The target is the protein component of ribonuclease P, the enzyme that matures the 5′ end of tRNA, from an unclassified member of the Flavobacteriaceae. The binder is an antibody Fv.

Target sequence: MFSLPKLFRLKNENQIKLLFDKGKTITYGGITLKYLQTNDELKVGFSAPKRRFPKAVLRNKIKRRMRESFRLQYREILGVDFKGLGYFIFTSKKEVKTSDVHRTFTNILTKWKNSEA

Starting Fv: VH: DVQLQESGPSLVKPSQTLSLTCSVTGDSLTRHYWSWIRKFPGNRLEYMGYVIYKDDAYYNPSLKSRISITRDTSKNQYYLDLNSVTTEDTATYYCANGFLRYWGQGTLVTVSA VL: DIVLTQSPATLSVTPGNSVSLSCRASQSEFVVVHWYQQKSHESPRLLIKYTSERLSGIPSRFRGRGRGTRFRLSINSVETEDFGMYFCQQNLGLTWTFGGGTKLEIK

Computed backbone of the complex, before any changes:
Amino acid sequence: MFSLPKLFRLKNENQIKLLFDKGKTITYGGITLKYLQTNDELKVGFSAPKRRFPKAVLRNKIKRRMRESFRLQYREILGVDFKGLGYFIFTSKKEVKTSDVHRTFTNILTKWKNSEA
Amino acid sequence: DVQLQESGPSLVKPSQTLSLTCSVTGDSLTRHYWSWIRKFPGNRLEYMGYVIYKDDAYYNPSLKSRISITRDTSKNQYYLDLNSVTTEDTATYYCANGFLRYWGQGTLVTVSA
Amino acid sequence: DIVLTQSPATLSVTPGNSVSLSCRASQSEFVVVHWYQQKSHESPRLLIKYTSERLSGIPSRFRGRGRGTRFRLSINSVETEDFGMYFCQQNLGLTWTFGGGTKLEIK
Repeated sequence: MFSLPKLFRLKNENQIKLLFDKGKTITYGGITLKYLQTNDELKVGFSAPKRRFPKAVLRNKIKRRMRESFRLQYREILGVDFKGLGYFIFTSKKEVKTSDVHRTFTNILTKWKNSEA
Repeated sequence: DVQLQESGPSLVKPSQTLSLTCSVTGDSLTRHYWSWIRKFPGNRLEYMGYVIYKDDAYYNPSLKSRISITRDTSKNQYYLDLNSVTTEDTATYYCANGFLRYWGQGTLVTVSA
Repeated sequence: DIVLTQSPATLSVTPGNSVSLSCRASQSEFVVVHWYQQKSHESPRLLIKYTSERLSGIPSRFRGRGRGTRFRLSINSVETEDFGMYFCQQNLGLTWTFGGGTKLEIK
């Protein structure tokens, strides 16, 4: 169903720590991106905070929506050779529609692309 | 290559619902989001909205109370319904993919009594 | 939301000369625009995405540039097939909008 390969997923603890320690921030539409330019293949992660969304089913739904919006748009917006680390954090107080997440990702990914210029 | 084609009536009476179909070939509706755009006399373009997976939709706020965009993935078609039309809704209607790279050829819809 | 103002409304040019079409966004925050061409009886055609990225198959005489709220589409050595309407478009705001268009016509 979702075709984003798991090799694009950010899982390395040292890379995650570096990203949160040194990364830059873009916030729009209730989603925050922590990002960092690297020489490595693009890796991304997605989070929905337990504090605001105690049910795992809802957190997984939120993460899936973000992941799908990224999958649908990253090649067109960022390009196939884009390098860096990114971590998308859902910061809205409540669940939002898939279409709103999609529009939010258009904005954030375009800003990320332009920050690397 | 992706091809889109609009179909539907070319004449609609005021207060009725304008209903159009976009038929898509060369791609699956389930993989992307799909848009409707219209061009008024005088060459003004308006982005109307899109439909995305799980049948969720975005609508231009100026149309929000009147517009519905839906899809039928088994037919690889998506639809525009615009309620309570007036002569100001006379326009050429286009379907297009989400990045507006591939467009249908457009269909002129005239709203008149 | 973000209003795109294109100028001039009409631009008359002799083939072989160069032109520059303007698109101005109503806000000072980050904006990019996409440029479309529409010839008579045709659908809009995407030329330039993300301010300056020319699509594959678009002639190199088309060049986009811009910063802040001011964007331009340049056409070097206009050819007869270039006449038609040109629109800028943005998809960063809550409402996605087009500019009012510039008609490029033969002088």

The site is mostly helical, with one stretch running from R65 to I77 and another from T98 to N114, just after the loop residue K97. Binder residues are marked VH or VL, and all others belong to the target. Numbering is sequential along each chain, not by an antibody scheme. All structures and binding changes come from a model's prediction of each variant's interface, and none is measured.

## Round 1: VH I52W

VH I52W, in CDR-H2, is predicted to be damaging. The isoleucine rests against S99 and H102. Tryptophan keeps H102 and reaches L72 and T98, but leaves S99, while VH Y53 loses T98 and VH D56 stops packing against K97. The large ring probably crowds its neighbours, so the starting design stays.

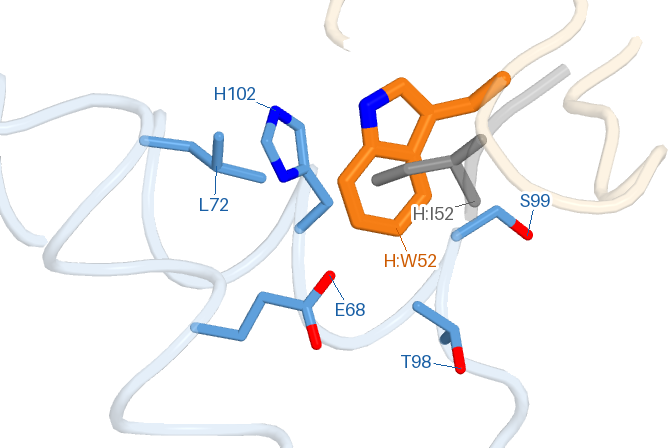
VH I52W near E68, L72, T98, S99 and H102, with the old side chain gray, the new one orange and target residues blue. Each close-up shows one of several predicted models, with close polar atoms joined by dashes; the text goes by what most predictions agree on, which may be fewer bonds.

## Round 2: VH Y33K

With VH Y33K in CDR-H1, predicted binding is reduced. Lysine trades the tyrosine's packing on H102 for a hydrogen bond to T106, and VH Y50 and VH I52 lose packing around S99. A flexible, charged chain seems a poor replacement for nonpolar contact with the histidine, and it is dropped.

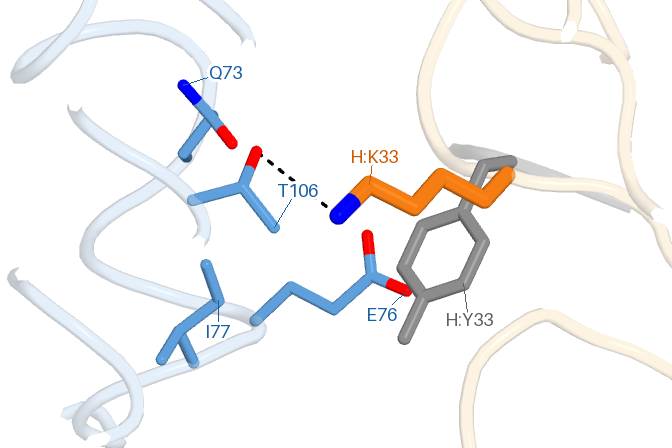
VH Y33K with Q73, E76, I77 and T106, the old binder overlaid on the new pose.

## Round 3: VL F30W and N91I

VL F30W in CDR-L1 and VL N91I in CDR-L3 together make a much poorer predicted binder. The phenylalanine spans T110, K111 and N114, whereas tryptophan holds only K111. VL residue 91 merely grazes the target in either form. Despite new hydrogen bonds elsewhere, VH D56 loses its salt bridge to K97, hinting at a wider shift. Neither mutation can be blamed alone, and neither is kept.

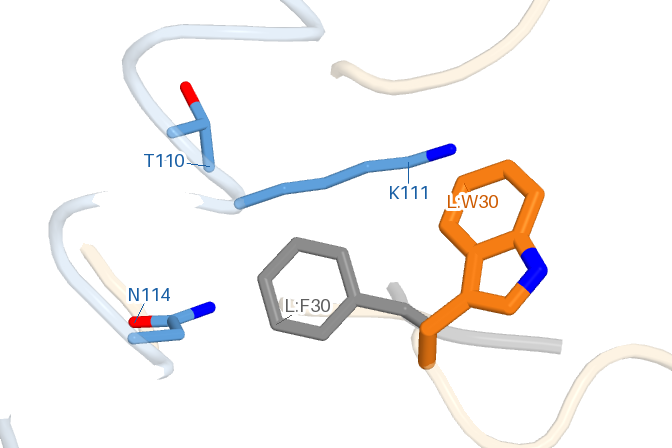
VL F30W beside T110, K111 and N114.

## Round 4: VL Y50F

Predicted affinity rises with VL Y50F in CDR-L2, which becomes the best design so far. Both rings lie against I77, T110 and K113, and VL L94 actually loses a backbone hydrogen bond to R103, so the contacts do not explain the gain. Possibly, removing the hydroxyl avoids burying a polar group that has no partner.

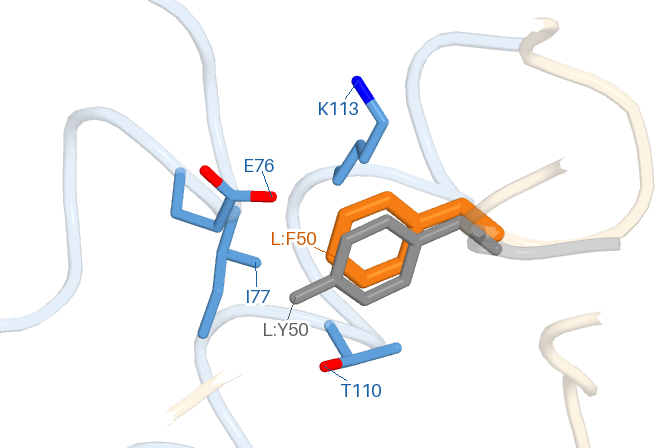
VL Y50F among E76, I77, T110 and K113.

## Round 5: VH K54D and VL L94E

Combining VH K54D in CDR-H2 with VL L94E in CDR-L3 is predicted to be advantageous, and both are carried forward. The lysine sits near the like-charged R64; aspartate forms a salt bridge there and hydrogen-bonds to T98. VH Y53 gains hydrogen bonds to S69 and the R65 backbone. The glutamate, like the leucine, only brushes R103. Added negative charge may suit this basic surface, but the mutations' shares cannot be separated.

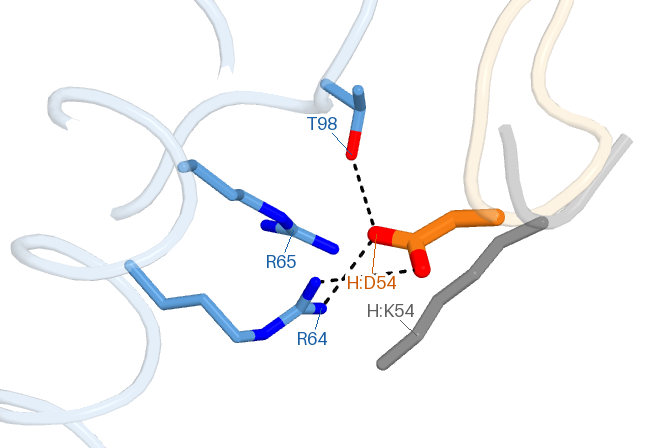
VH K54D with R64, R65 and T98.

## Round 6: VH D56K and VL F50M

VH D56K with VL F50M is predicted to be very harmful, and the pair is discarded. The CDR-H2 aspartate packs against K97 and T98 and hydrogen-bonds to the backbone of T98 and S99. Lysine cannot accept those bonds and only leans on S99. Methionine retains T110 and K113 but lets go of I77. Either loss could matter.

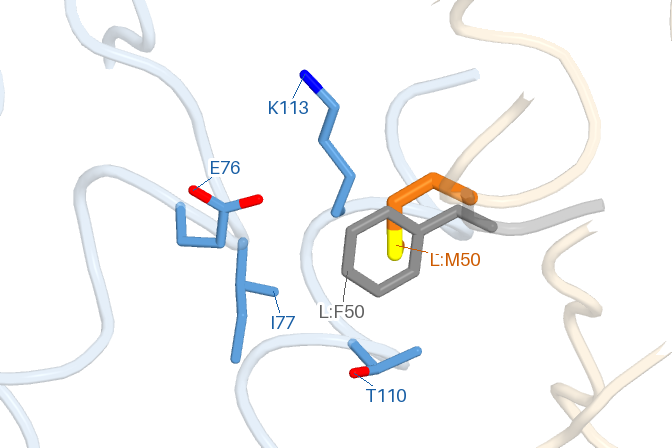
VL F50M among E76, I77, T110 and K113.

## Round 7: VH Y50W and Y58Q, VL K49R and E53I

Predicted affinity falls with VH Y50W and Y58Q in CDR-H2, VL K49R in the framework and VL E53I in CDR-L2. Tryptophan packs much like the tyrosine but lacks its hydrogen bond to the S99 backbone. Arginine keeps the salt bridge to E76 without the backbone bond, and isoleucine gives up the salt bridge to K113. The glutamine's new hydrogen bonds to S99, D100 and R103 apparently do not compensate. The round 5 design stands.

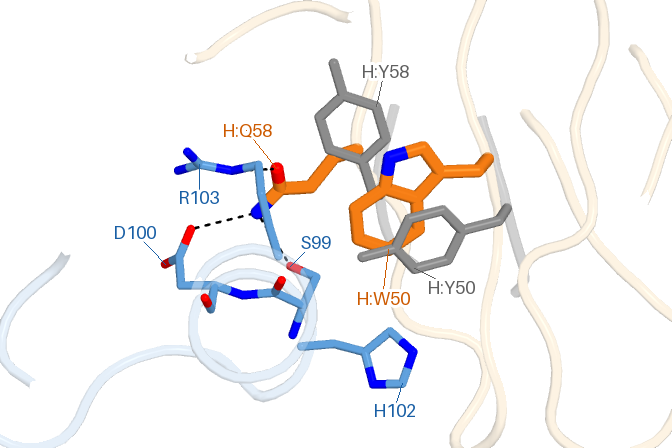
VH Y58Q and Y50W facing S99, D100, H102 and R103.

## Round 8: VH Y33V and G98Y, VL N91T and W96P

VH Y33V and G98Y with VL N91T and W96P give a better predicted binder, now the best design so far. In CDR-H3, where glycine made no lasting contact, tyrosine packs against H102 and T106 and hydrogen-bonds to T106. Valine preserves the H102 contact and may leave room for that ring. CDR-L3 engages R103 more closely, through the threonine's backbone and the proline's ring. Filling space along this helix plausibly helps, though the credit belongs to the set.

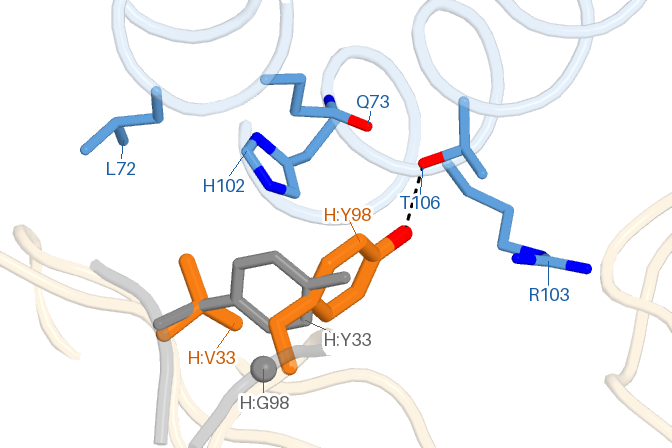
VH G98Y and Y33V with L72, Q73, H102, R103 and T106.

## Round 9: VH H32G

VH H32G in CDR-H1 is predicted to be tolerated. Neither residue contacts the target consistently, which probably explains the indifference, although VH Y98 loses its packing on T106. With nothing gained, histidine stays.

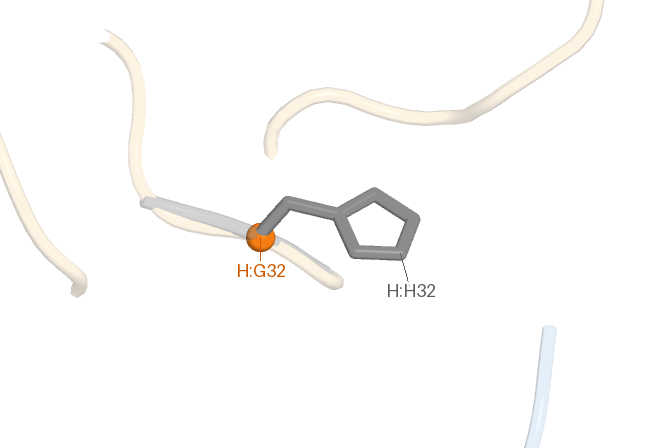
VH H32G, with no target residue near enough to show.

## Round 10: VH D54K

The reversion VH D54K leaves predicted binding essentially unchanged and is not adopted. The aspartate, by now contacting T98 without the R64 salt bridge, gives way to a lysine with no stable partner. VH D56 loses its K97 salt bridge, while VH Y50 and VH Y58 gain packing. Negative charge at VH 54 therefore looks dispensable in this background, a caution against crediting it for round 5.

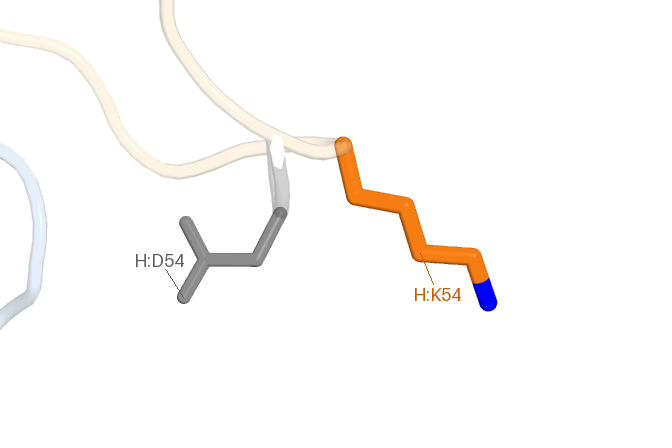
VH D54K, with the old binder overlaid on the new pose and no target residue in range.

## Round 11: VL P96Q

VL P96Q is predicted to be harmless. Glutamine loses the proline's contact with R103, and the backbone bonds from VL T91 and VL L92 to that arginine disappear too. New packing of VH Y58 on R103 and a salt bridge from VH D54 to R64 may offset this. Proline stays but does not seem essential.

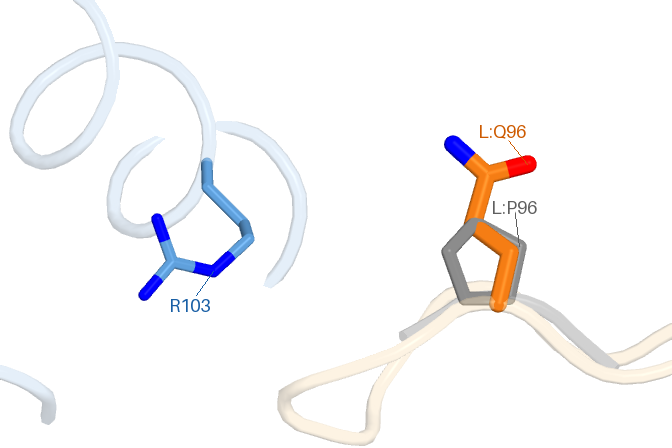
VL P96Q next to R103.

## Round 12: VH Y58V

Predicted affinity holds about level with VH Y58V. Both side chains only skim S99, so the ring probably contributes little here. VH Y50 loses its hold on S99, while VL F30 gains packing on T110 and N114. The tyrosine is retained.

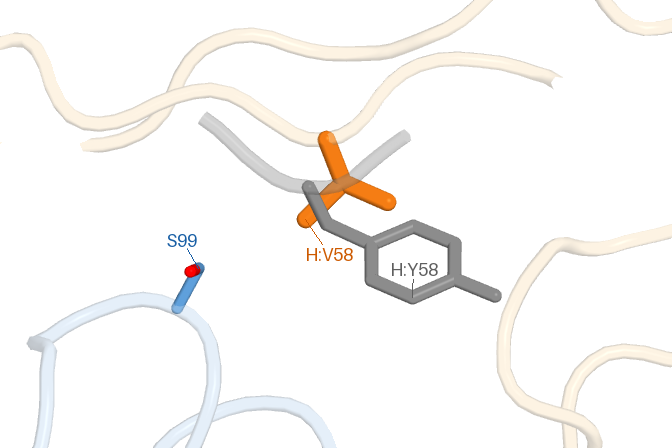
VH Y58V next to S99.

## Round 13: VH Y50D, D56E and Y98N, VL T91L

Predicted binding is sharply reduced by VH Y50D, D56E and Y98N together with VL T91L, and all are dropped. Asparagine abandons H102 and T106, aspartate loses the tyrosine's grip on S99, and the leucine's backbone no longer bonds to R103. Glutamate keeps the backbone bonds to T98 and S99 but moves its salt bridge from K97 to R65. That bridge and a new one from VH D50 to R103 seem not to repay the lost aromatic packing, though no single cause is isolated.

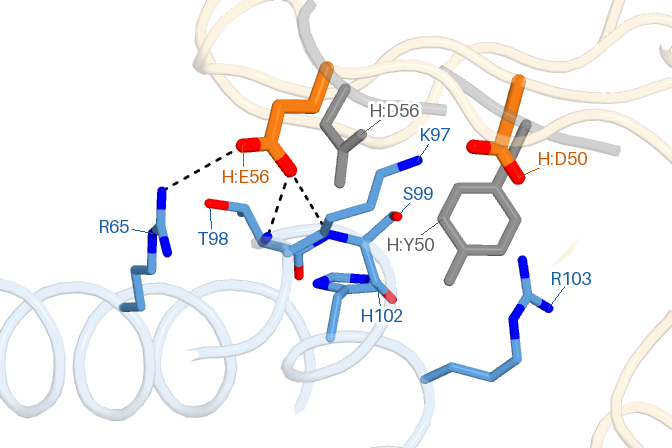
VH D56E and Y50D with R65, K97, T98, S99, H102 and R103.

## Round 14: VL F30G

VL F30G is predicted to be tolerated, without a gain that would earn it a place. Packing on K111 and a backbone hydrogen bond to N114 vanish, leaving only glancing contact with T110 and N114. This edge of the site appears to contribute little.

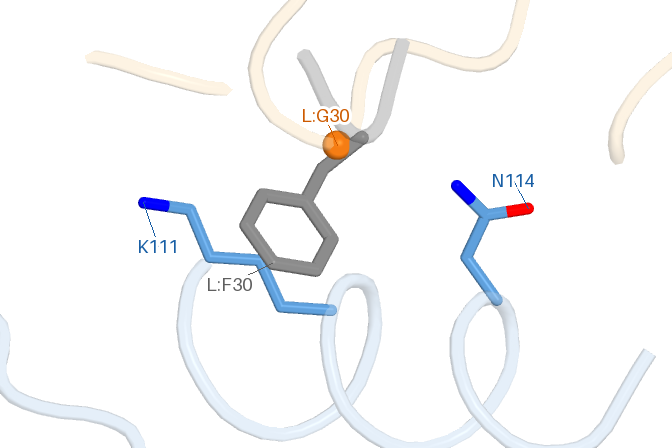
VL F30G beside K111 and N114.

## Round 15: VH R31M and D54G

With VH R31M in CDR-H1 and VH D54G, predicted binding is about the same, so neither is kept. Arginine only brushes L72, while methionine reaches the target's N-terminal M1. Glycine gives up T98, again suggesting that VH 54 is permissive.

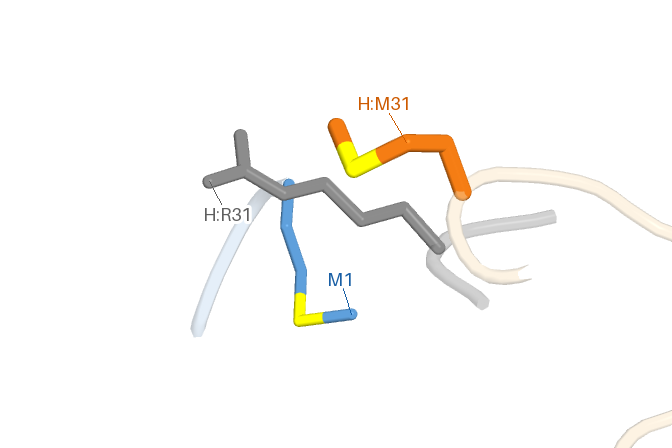
VH R31M with the target's M1.

## Round 16: VL V31L and L92I

VL V31L in CDR-L1 and VL L92I in CDR-L3 are predicted to be harmless together, but are not adopted. VL residue 31 loses its faint contact with N114. Isoleucine still packs on T110, and its backbone bonds to N107 instead of R103. These conservative swaps seem to exchange contacts of similar worth.

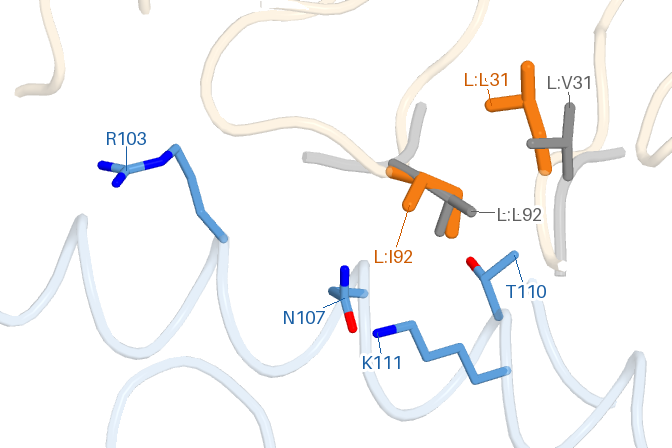
VL L92I and V31L with R103, N107, T110 and K111.

## The resulting design

The best design overall comes from round 8 and carries VH Y33V, K54D and G98Y with VL Y50F, N91T, L94E and W96P. It is a much better predicted binder than the start, and its interface is modelled with confidence.

Final Fv: VH: DVQLQESGPSLVKPSQTLSLTCSVTGDSLTRHVWSWIRKFPGNRLEYMGYVIYDDDAYYNPSLKSRISITRDTSKNQYYLDLNSVTTEDTATYYCANYFLRYWGQGTLVTVSA VL: DIVLTQSPATLSVTPGNSVSLSCRASQSEFVVVHWYQQKSHESPRLLIKFTSERLSGIPSRFRGRGRGTRFRLSINSVETEDFGMYFCQQTLGETPTFGGGTKLEIK

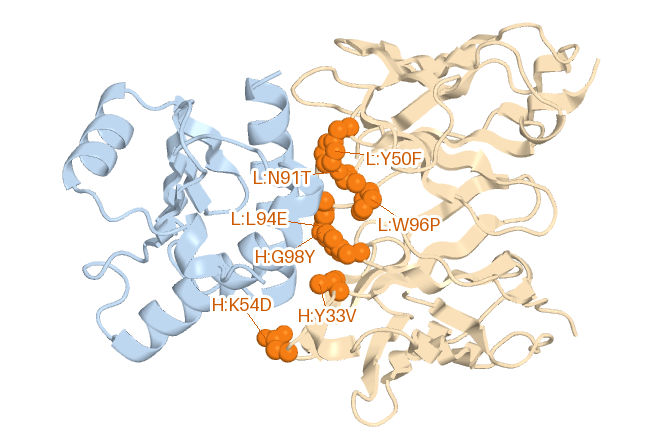
The whole final complex, with the target pale blue, the binder pale orange and side chains that differ from the start as orange spheres.

## What the target wants

The predictions favor close packing around S99, H102 and T106: tyrosines at VH 50 and VH 98, isoleucine at VH 52 and an uncharged residue such as valine at VH 33. They also favor an acidic hydrogen-bond acceptor at VH 56, facing K97 and the T98–S99 backbone.

Around I77, phenylalanine is preferred at VL 50, the only gain traced to a single mutation. VH F99 packs on the same patch and VH Y53 on E68 and L72, though neither is varied. VL K49 and VL E53 supply opposite charges for E76 and K113, while the CDR-L3 backbone meets R103 and N107.

VH 32, 54 and 58 and VL 30 and 96 accept the single substitutions tried in the final background. Avoid tryptophan at VH 52 and lysine at VH 33. Lysine at VH 56 and large aliphatic residues at VL 91 are also suspect, but appear only in combinations. Extra salt bridges or hydrogen bonds do not reliably raise predicted affinity when existing contacts are given up for them.